# A minibinder for a Mucilaginibacter FG-GAP repeat-containing protein

The target was an FG-GAP repeat-containing protein from Mucilaginibacter.

Target sequence: MKKLLILFALLITVNSTFAQSKKVVATKLRPFIPKDYSVLAYETGDLNQDTYPDIVLALKNNHETDSDQTARPLLILFGKKGGGLSLYARNDSAVLCKGCGGAFGDPFEGITIKGRYFSLEYYGGSRYRWNRITTFKYDPVKKDFILHRDAGASYDDVQEDKKYTKDVYHKTAFGKQRFVKYKYDTD

Starting binder sequence: DDDEEEEAFFLYAMGKSILRRMRARLKRDPDDPELRAAYEELLAMVESGGGLSYEALRDFEKAV

Modelled complex:
């Protein structure tokens, strides 16, 4: 009995759809990426609930360093009928800089989208570790993204009993601050 | 209910954040079977949307 042939046939069928999705998205993003910039991260979803996929795109400068606060543009791209994207909003002050994480290095972890929400997620520090999640919510009446939450936690990483301290940023701005006016380091 | 949608998003985002940290550590040190098992468990919870709570996610976070 040649059991080896059955195992070989099962391994071939899985990968083509995923590769095509990434390649299609990369092609759509290219017009929105300026010279000397590259993709830091992106995520897809239906933020304005019109059934056309939207993208949140974070960019980085190819020459950014740990010692400066070079801007990381964040673009909200709305999908259109026919599969194209349009620039809905941009903010150059929303994403923490490469040097904003302390001794750990670049604090940026990623972007999450679900429903009308998207978040920017961070992890940084040194002995005292911290996480931060900044959340924006689409308001379909105002047709605008509003700061929903900007909070995290910190703890002493060398202590066996990790006691978390809650950290809240821009608390008075929750439900009020427009995405396009948000700045991670100032009110 | 907006309160349920908000809590569900928060727990989902927190879970995704912890998974990213787990992936980064497993990429650096791939021979960690305890962390890989925790990663697979949390991934299943996040993808299903079931079993997520702040307390469960905190326990996973402490393991990273």
């Amino acid at each position: 009995m040649k059991k080896l042939l059955i195992l070989f046939a099962l391994l071939i069928t899985v990968n083509s759809t995923f590769a095509q999705s990434k390649k299609v998205v990369a092609t759509k993003l290219r017009p929105f990426i300026p010279k000397d910039y590259s993709v830091l991260a992106y995520e897809t979803g239906d933020l304005n609930q019109d059934t056309y996929p939207d993208i949140v795109l974070a960019l980085k400068n190819n020459h950014e360093t740990d010692s400066d606060q070079t801007a990381r543009p964040l673009l909200i791209l709305f999908g259109k009928k026919g599969g194209g994207l349009s620039l809905y909003a941009r903010n150059d002050s929303a994403v923490l800089c490469k040097g904003c994480g302390g001794a750990f290095g670049d604090p940026f972890e990623g972007i999450t989208i679900k429903g009308r929400y998207f978040s920017l997620e961070y992890y940084g520090g040194s002995r005292y570790r911290w996480n931060r999640i900044t959340t924006f919510k689409y308001d379909p009446v105002k047709k605008d993204f509003i700061l929903h939450r900007d909070a995290g936690a910190s703890y002493d990483d060398v202590q066996e009993d990790k006691k978390y301290t809650k950290d809240v940023y821009h608390k008075t701005a929750f439900g009020k601050q427009r995405f396009v006016k948000y700045k991670y380091d100032t009110d | 209910d907006d309160d349920e949608e908000e809590e569900a998003f928060f727990l989902y985002a927190m879970g995704k954040s912890i998974l990213r940290r787990m992936r980064a550590r497993l990429k650096r040190d791939p021979d960690d079977p305890e962390l890989r098992a925790a990663y697979e468990e949390l991934l299943a919870m996040v993808e299903s949307g079931g079993g997520l709570s702040y307390e469960a996610l905190r326990d996973f976070e402490k393991a990273v």

All structures, and every gain, loss or lack of change described here, were computed rather than measured.

## The first and third helices

The first mutant combined F9H and E61Q, and was predicted to bind far more loosely than the baseline, meaning the best design so far (here, the starting binder). Phe9, in the binder's first helix, had rested against the target's strand residues Thr112, Lys114, Tyr117, Phe118, Ser119 and Thr135. Glu61, in its third helix, had hydrogen-bonded to target Asn131 and Tyr164. The mutant could not be placed reliably. A smaller, more polar histidine may have covered the strands poorly, but the swaps were not separated.

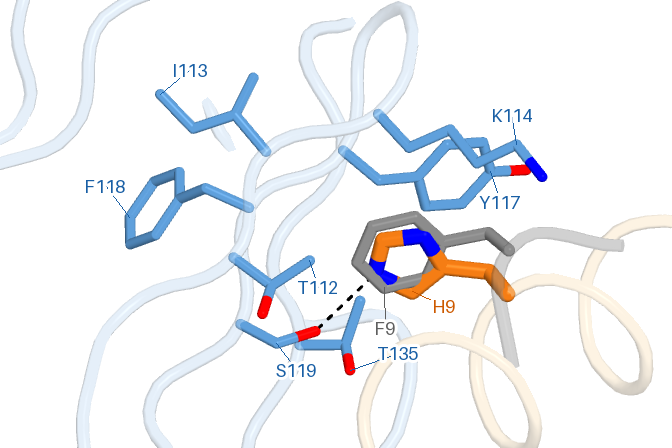
F9H beside target Thr112, Tyr117 and Ser119, with the old side chain gray, the new one orange and target residues blue. Here and below, any dashes link polar atoms that lie close in one sampled model; the discussion ignores those that don't recur across predictions.

Computed against the baseline, E5D with E61N was strongly negative for binding. Both swaps shortened a side chain. Binder Asp5 only grazed target Tyr117, against which Glu5 had packed, while Asn61 kept the hydrogen bond to target Tyr164 and lost the one to Asn131. Reduced reach at either site could have been responsible.

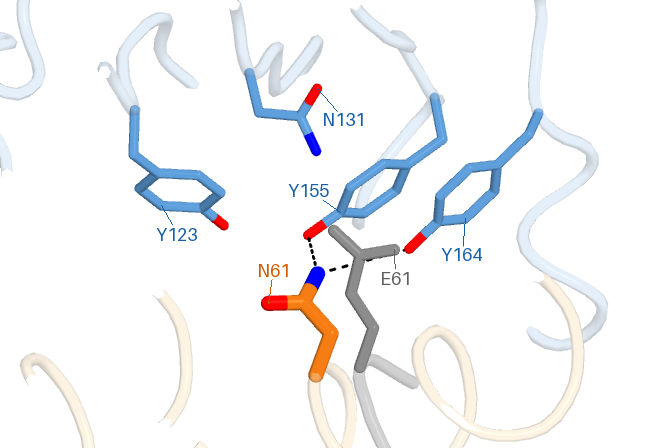
E61N near target Asn131 and Tyr164.

For F10E, the computation gave tighter binding to the target. Phe10, in the binder's first helix, had lain against target Arg149. Glutamate preserved that packing and added a salt bridge, so pairing opposite charges probably supplied the gain. This mutant became the baseline.

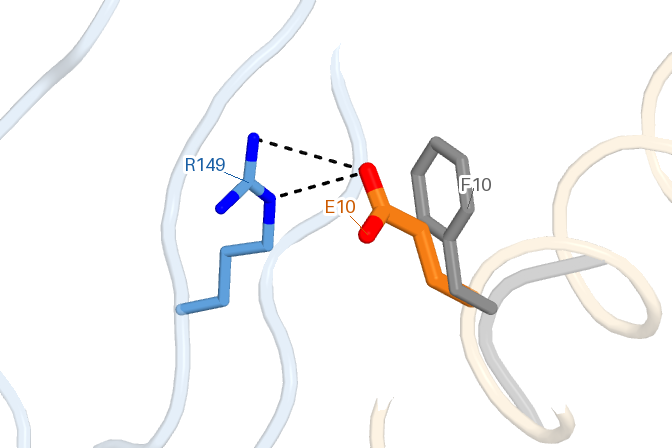
F10E beside target Arg149.

## The first helix along the target's strands

Y12H was predicted to weaken affinity. Binder Tyr12 had spanned target Thr112 and Lys114, whereas histidine reached only Lys114. A salt bridge from binder Glu5 to target Arg116 also disappeared. The larger ring seemed better able to cover both strand residues.

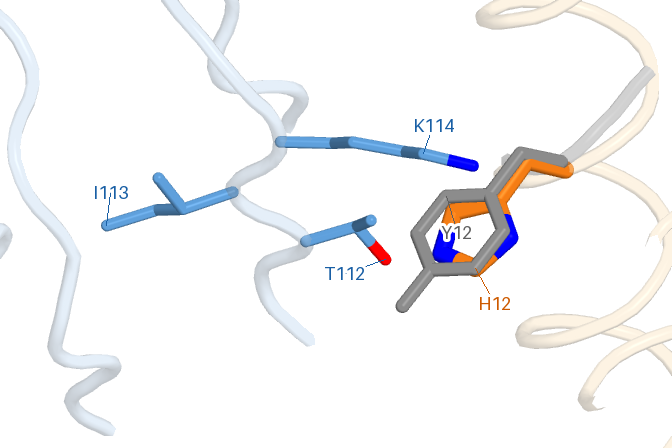
Y12H beside target Thr112 and Lys114.

With R20M and K62Q, the modelled interface was far worse than the baseline's. Binder Arg20 had formed a salt bridge with target Glu121 and hydrogen bonds to Thr112 and the backbone of Ile111. Methionine, which lacks both charge and hydrogen-bond donors in its side chain, merely packed against target Glu109, Glu121, Asn131 and Ile133. Binder Gln62 gave up the lysine's contacts with target Lys162 and Tyr164. The binder also shifted, and its Phe9 lost part of its seat. Removal of the arginine's network was a plausible cause, although neither swap was tested alone.

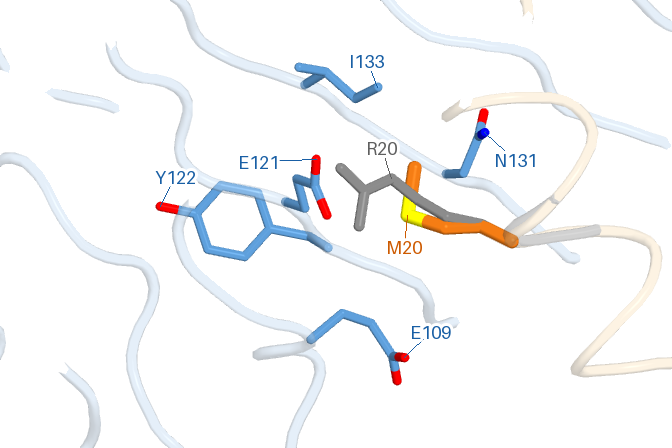
R20M near target Glu109, Glu121 and Ile133, with the old binder laid onto the new pose.

A mutant carrying E6S, F9M, Y12D and E61L was expected to bind much more loosely than the baseline. It replaced the binder's Glu6 beside target His148, removed two aromatic rings from the strands around Thr112, and left the side chain at binder position 61 unable to form hydrogen bonds. No dependable arrangement emerged, and no single swap could be blamed.

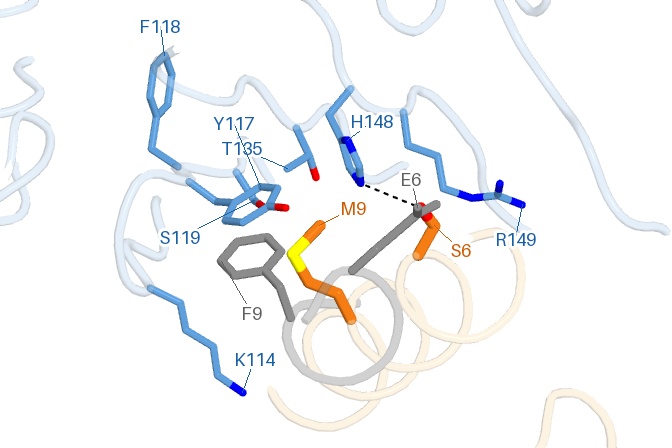
F9M and E6S near target Tyr117, Ser119 and His148.

Together, F9T, A13E, S17A and R21Q were computed to be strongly unfavorable for binding. In the baseline, binder Ala13 had touched target Ile133, while binder Ser17 and Arg21 had engaged target Glu109 through a hydrogen bond and a salt bridge, respectively. The mutant's placement was uncertain. Besides removing the ring at position 9, the swaps made the helix more negative near target Glu109 and Glu121, which may have caused repulsion.

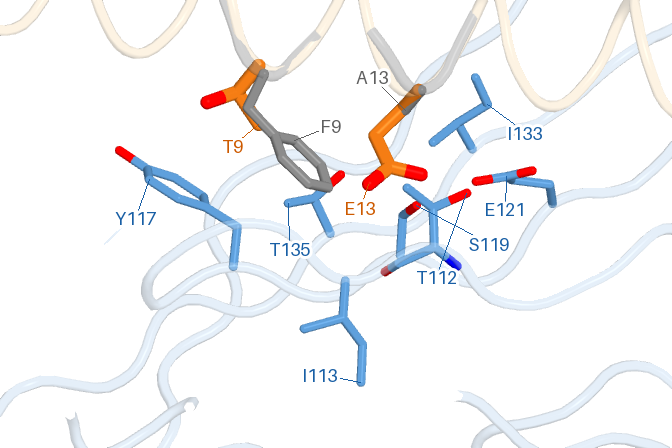
F9T and A13E near target Thr112, Glu121 and Ile133, with the mutant laid onto the earlier design's pose.

R21H alone gave much weaker computed binding. Binder Arg21 had paired with target Glu109 and leaned on Tyr123, and without it no convincing complex was found. Histidine is shorter and mostly uncharged at neutral pH, so this site probably depended on arginine's reach, its charge or both.

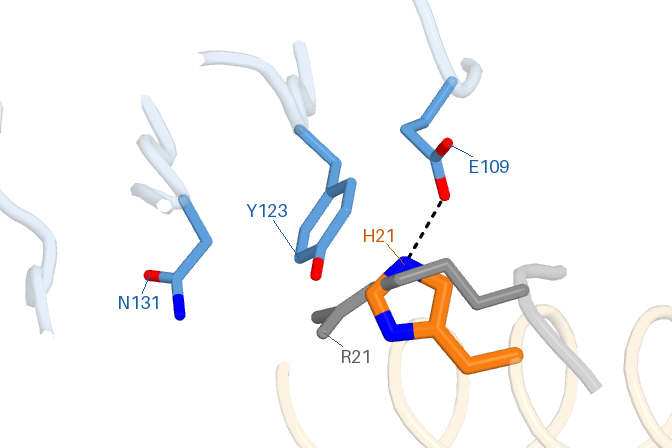
R21H near target Glu109 and Tyr123.

## Around target His148, Arg149 and Tyr164

E6S with E61Q was predicted to lower affinity. Binder Ser6 stayed against target His148 and added a hydrogen bond to it. Binder Gln61 still bonded to target Asn131 and now touched Tyr123, but lost its hold on Tyr164. That loss may have outweighed anything the serine contributed.

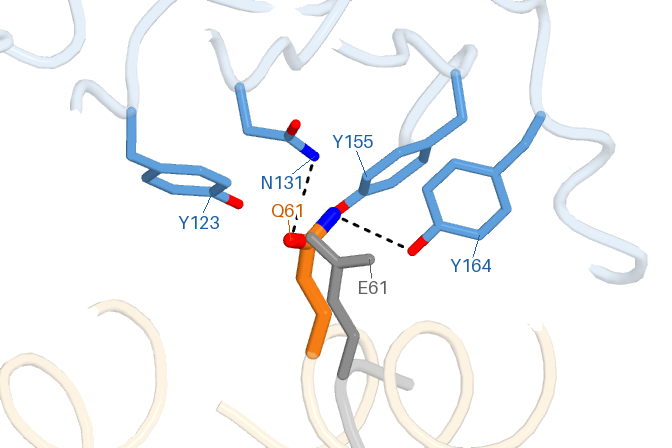
E61Q near target Tyr123, Asn131 and Tyr164.

The modelled interface for E10I was about as good as the baseline's. Isoleucine gave up the salt bridge to target Arg149 but packed against both that residue and Thr135. Nonpolar contact apparently compensated for the charge pair, and the baseline kept Glu10.

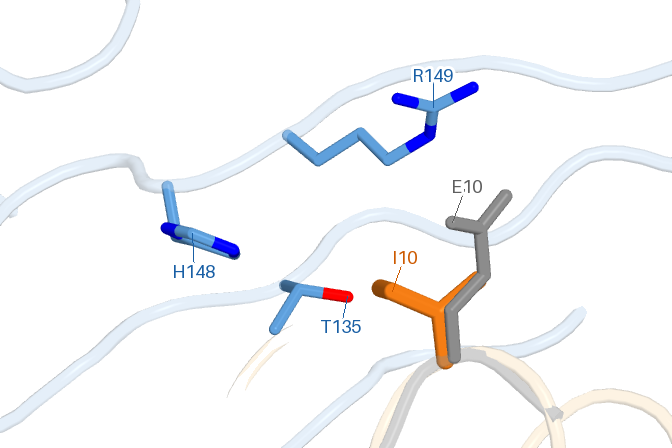
E10I beside target Thr135 and Arg149.

With E5Y, E10V, R20D and R21I, the binder was predicted to be far looser than the baseline. The replaced residues had formed salt bridges with target Arg116, Arg149, Glu121 and Glu109, respectively. No reliable new contacts could be assigned. An aspartate facing target Glu121 would be expected to repel it, but its share of the damage remained unknown.

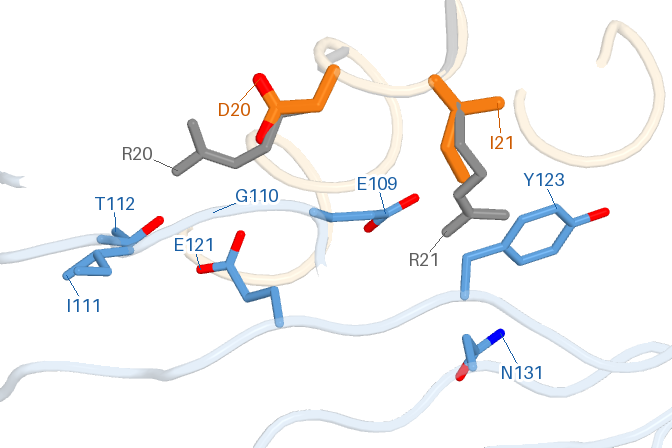
R20D and R21I near target Glu109, Glu121 and Tyr123, with the mutant laid onto the earlier design's pose.

Computed against the baseline, E6S with E10F was positive for binding. Binder Ser6 hydrogen-bonded to target His148, and the restored Phe10 packed against target Ile133 and Arg149. Binder Glu7 took over the salt bridge to Arg149, so the ring and a charge pair could apparently coexist. Both swaps were carried forward. The new baseline differed from the starting binder only by E6S, which pointed to the serine as useful in this setting.

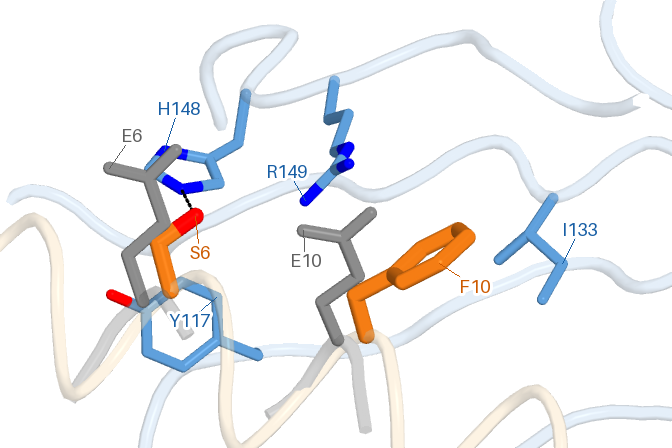
E6S and E10F near target Ile133, His148 and Arg149.

For E61Q alone, the computation gave weaker binding. Binder Glu61 had hydrogen-bonded to target Asn131 and Tyr164 while lying against Tyr123 and Tyr164. Glutamine retained only the packing on Tyr164. In this background, the neutral amide seemed a poorer hydrogen-bond partner than the carboxylate.

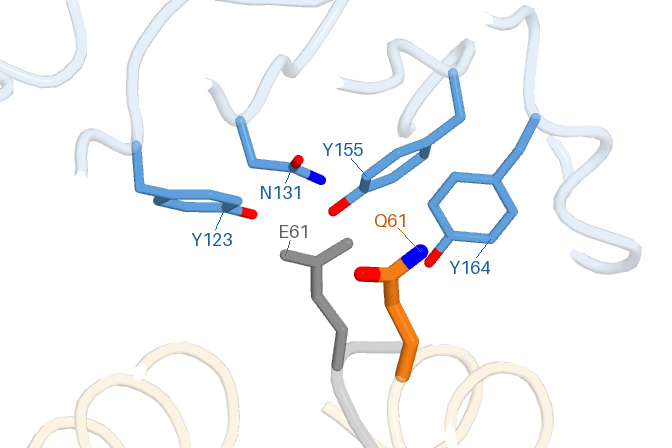
E61Q among target Tyr123, Asn131 and Tyr164.

F10L was predicted to leave affinity essentially as it was. Leucine held on to target Arg149 but not Ile133. Binder Glu7 lost its salt bridge, while binder Ser17 regained a hydrogen bond to target Glu109. These changes may have offset one another, and the baseline stood.

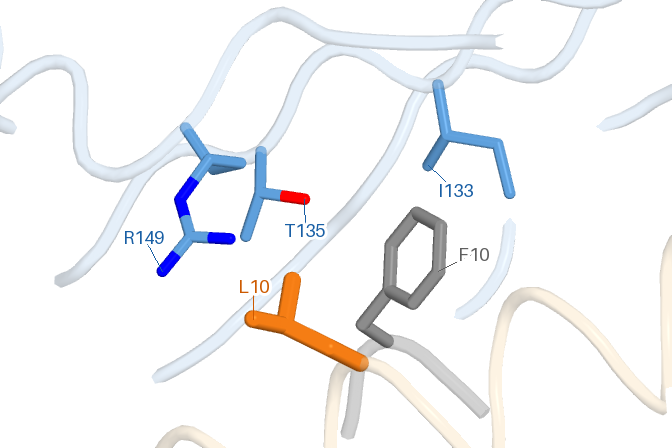
F10L near target Ile133 and Arg149.

## The strand surface around target Ser119 and Glu121

F9Y with S17A gave a modelled interface roughly equal to the baseline's. Binder Tyr9 kept the phenylalanine's packing and added hydrogen bonds to the backbones of target Thr112 and Ser119 and to the Ser119 side chain. Binder Ala17 touched target Glu121, as serine had. The contacts did not explain why the extra bonds brought no net gain, and the pair was not adopted.

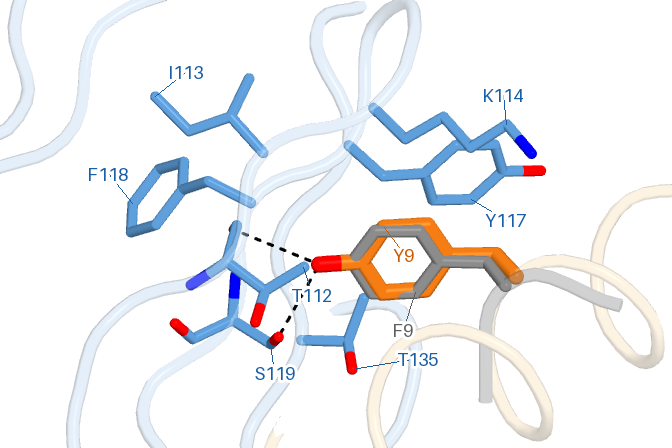
F9Y among target Thr112, Tyr117 and Ser119.

The A13Q mutant was expected to bind more loosely than the baseline. Binder Ala13 had fitted against target Thr112 and Ile133. Glutamine made hydrogen bonds to target Ser119 and Glu121, yet binder Glu5 and Phe9 both lost contact with target Tyr117. The longer side chain probably disturbed the fit of the helix.

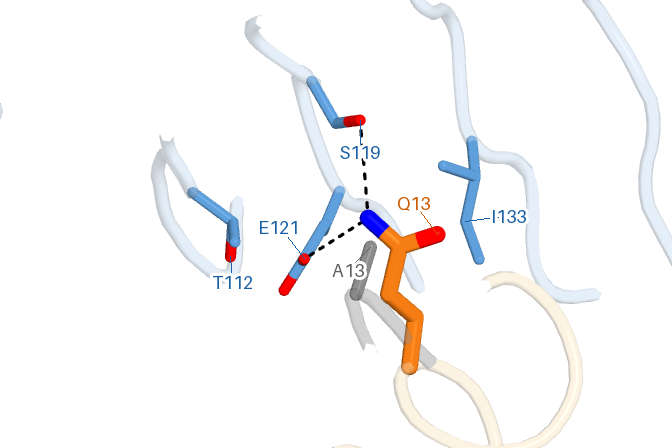
A13Q near target Ser119, Glu121 and Ile133.

K16Y was computed to be strongly negative for binding. Binder Lys16 had only brushed target Thr112, and tyrosine made similarly faint contact with Thr112 and Glu121, so direct contacts did not explain so large an effect. Binder Ala13 did lose its packing on the target. Added bulk, or the loss of positive charge near an acidic patch, might have contributed.

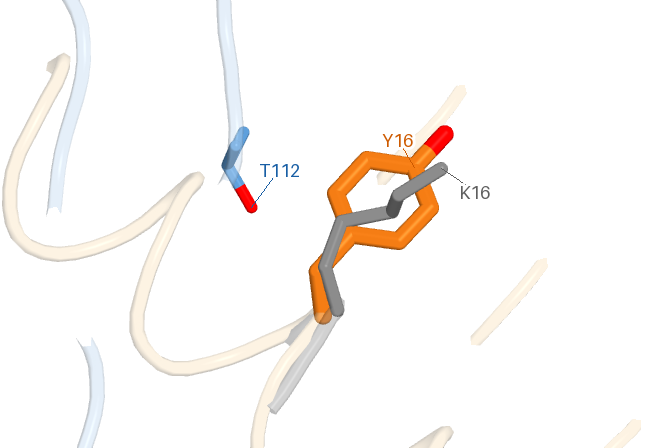
K16Y near target Thr112.

For F9Y, F10L, D59E and E61Q together, the computation gave tighter binding. Binder Tyr9 again added hydrogen bonds to target Thr112 and Ser119, and Leu10 rested on target Arg149. In the binder's third helix, Glu59 made no lasting target contact, like the aspartate before it. Gln61 packed against target Tyr164 and kept the hydrogen bond to Asn131 that it had lost as a lone swap. Elsewhere, binder Glu5 regained its salt bridge to target Arg116, and binder Ser17 bonded to target Glu109 and Glu121, although the binder's Asp2 and Glu7 lost salt bridges. Earlier mutants containing F9Y, F10L or E61Q had brought no gain, and D59E was never isolated, so the benefit could be assigned only to the combination. All four swaps were kept.

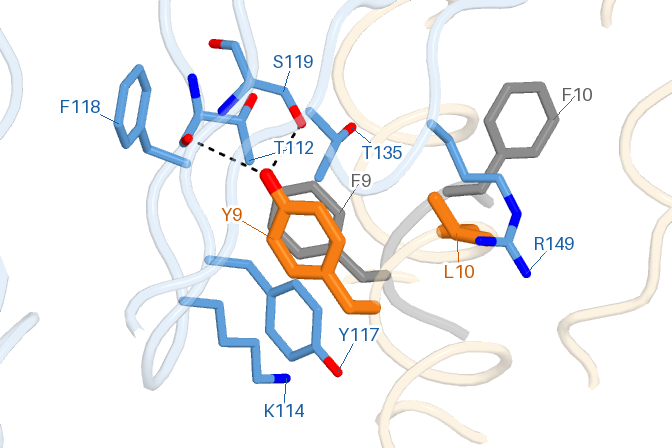
F9Y and F10L near target Thr112, Ser119 and Arg149.

## The interface as a whole

This last mutant was the best design overall, with far better predicted binding than the starting binder. It carried E6S, F9Y, F10L, D59E and E61Q.

Final binder sequence: DDDEESEAYLLYAMGKSILRRMRARLKRDPDDPELRAAYEELLAMVESGGGLSYEALREFQKAV

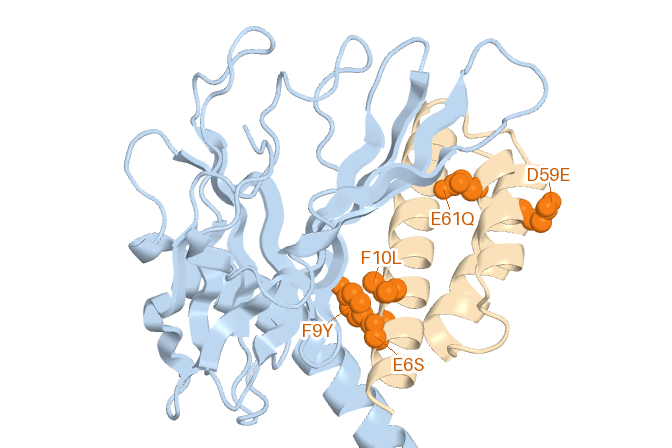
The final complex, with the target pale blue, the binder pale orange and the side chains that differ from the start as orange spheres.

The predictions favored a first helix with aromatic rings at one end of its binding face and positive charges at the other. Binder position 9 suited phenylalanine or tyrosine on the strands around target Ser119, with binder Tyr12 spanning target Thr112 and Lys114. Binder Arg20 and Arg21 complemented target Glu121 and Glu109, the evidence being more direct for Arg21. Between these groups, the predictions preferred the binder's small Ala13 and charged Lys16.

At the edges, they favored serine at binder position 6, bonded to target His148. Position 10 was tolerant, accepting glutamate, phenylalanine, isoleucine or leucine against target Arg149. Position 61 suited a polar side chain long enough to reach target Asn131 and Tyr164, with glutamate the safer choice and glutamine successful only in the final combination.

The predictions argued against removing the rings at positions 9 and 12, replacing either arginine, enlarging position 13 or putting tyrosine at position 16. Added hydrogen bonds did not guarantee better predicted binding, especially when neighboring packing was lost.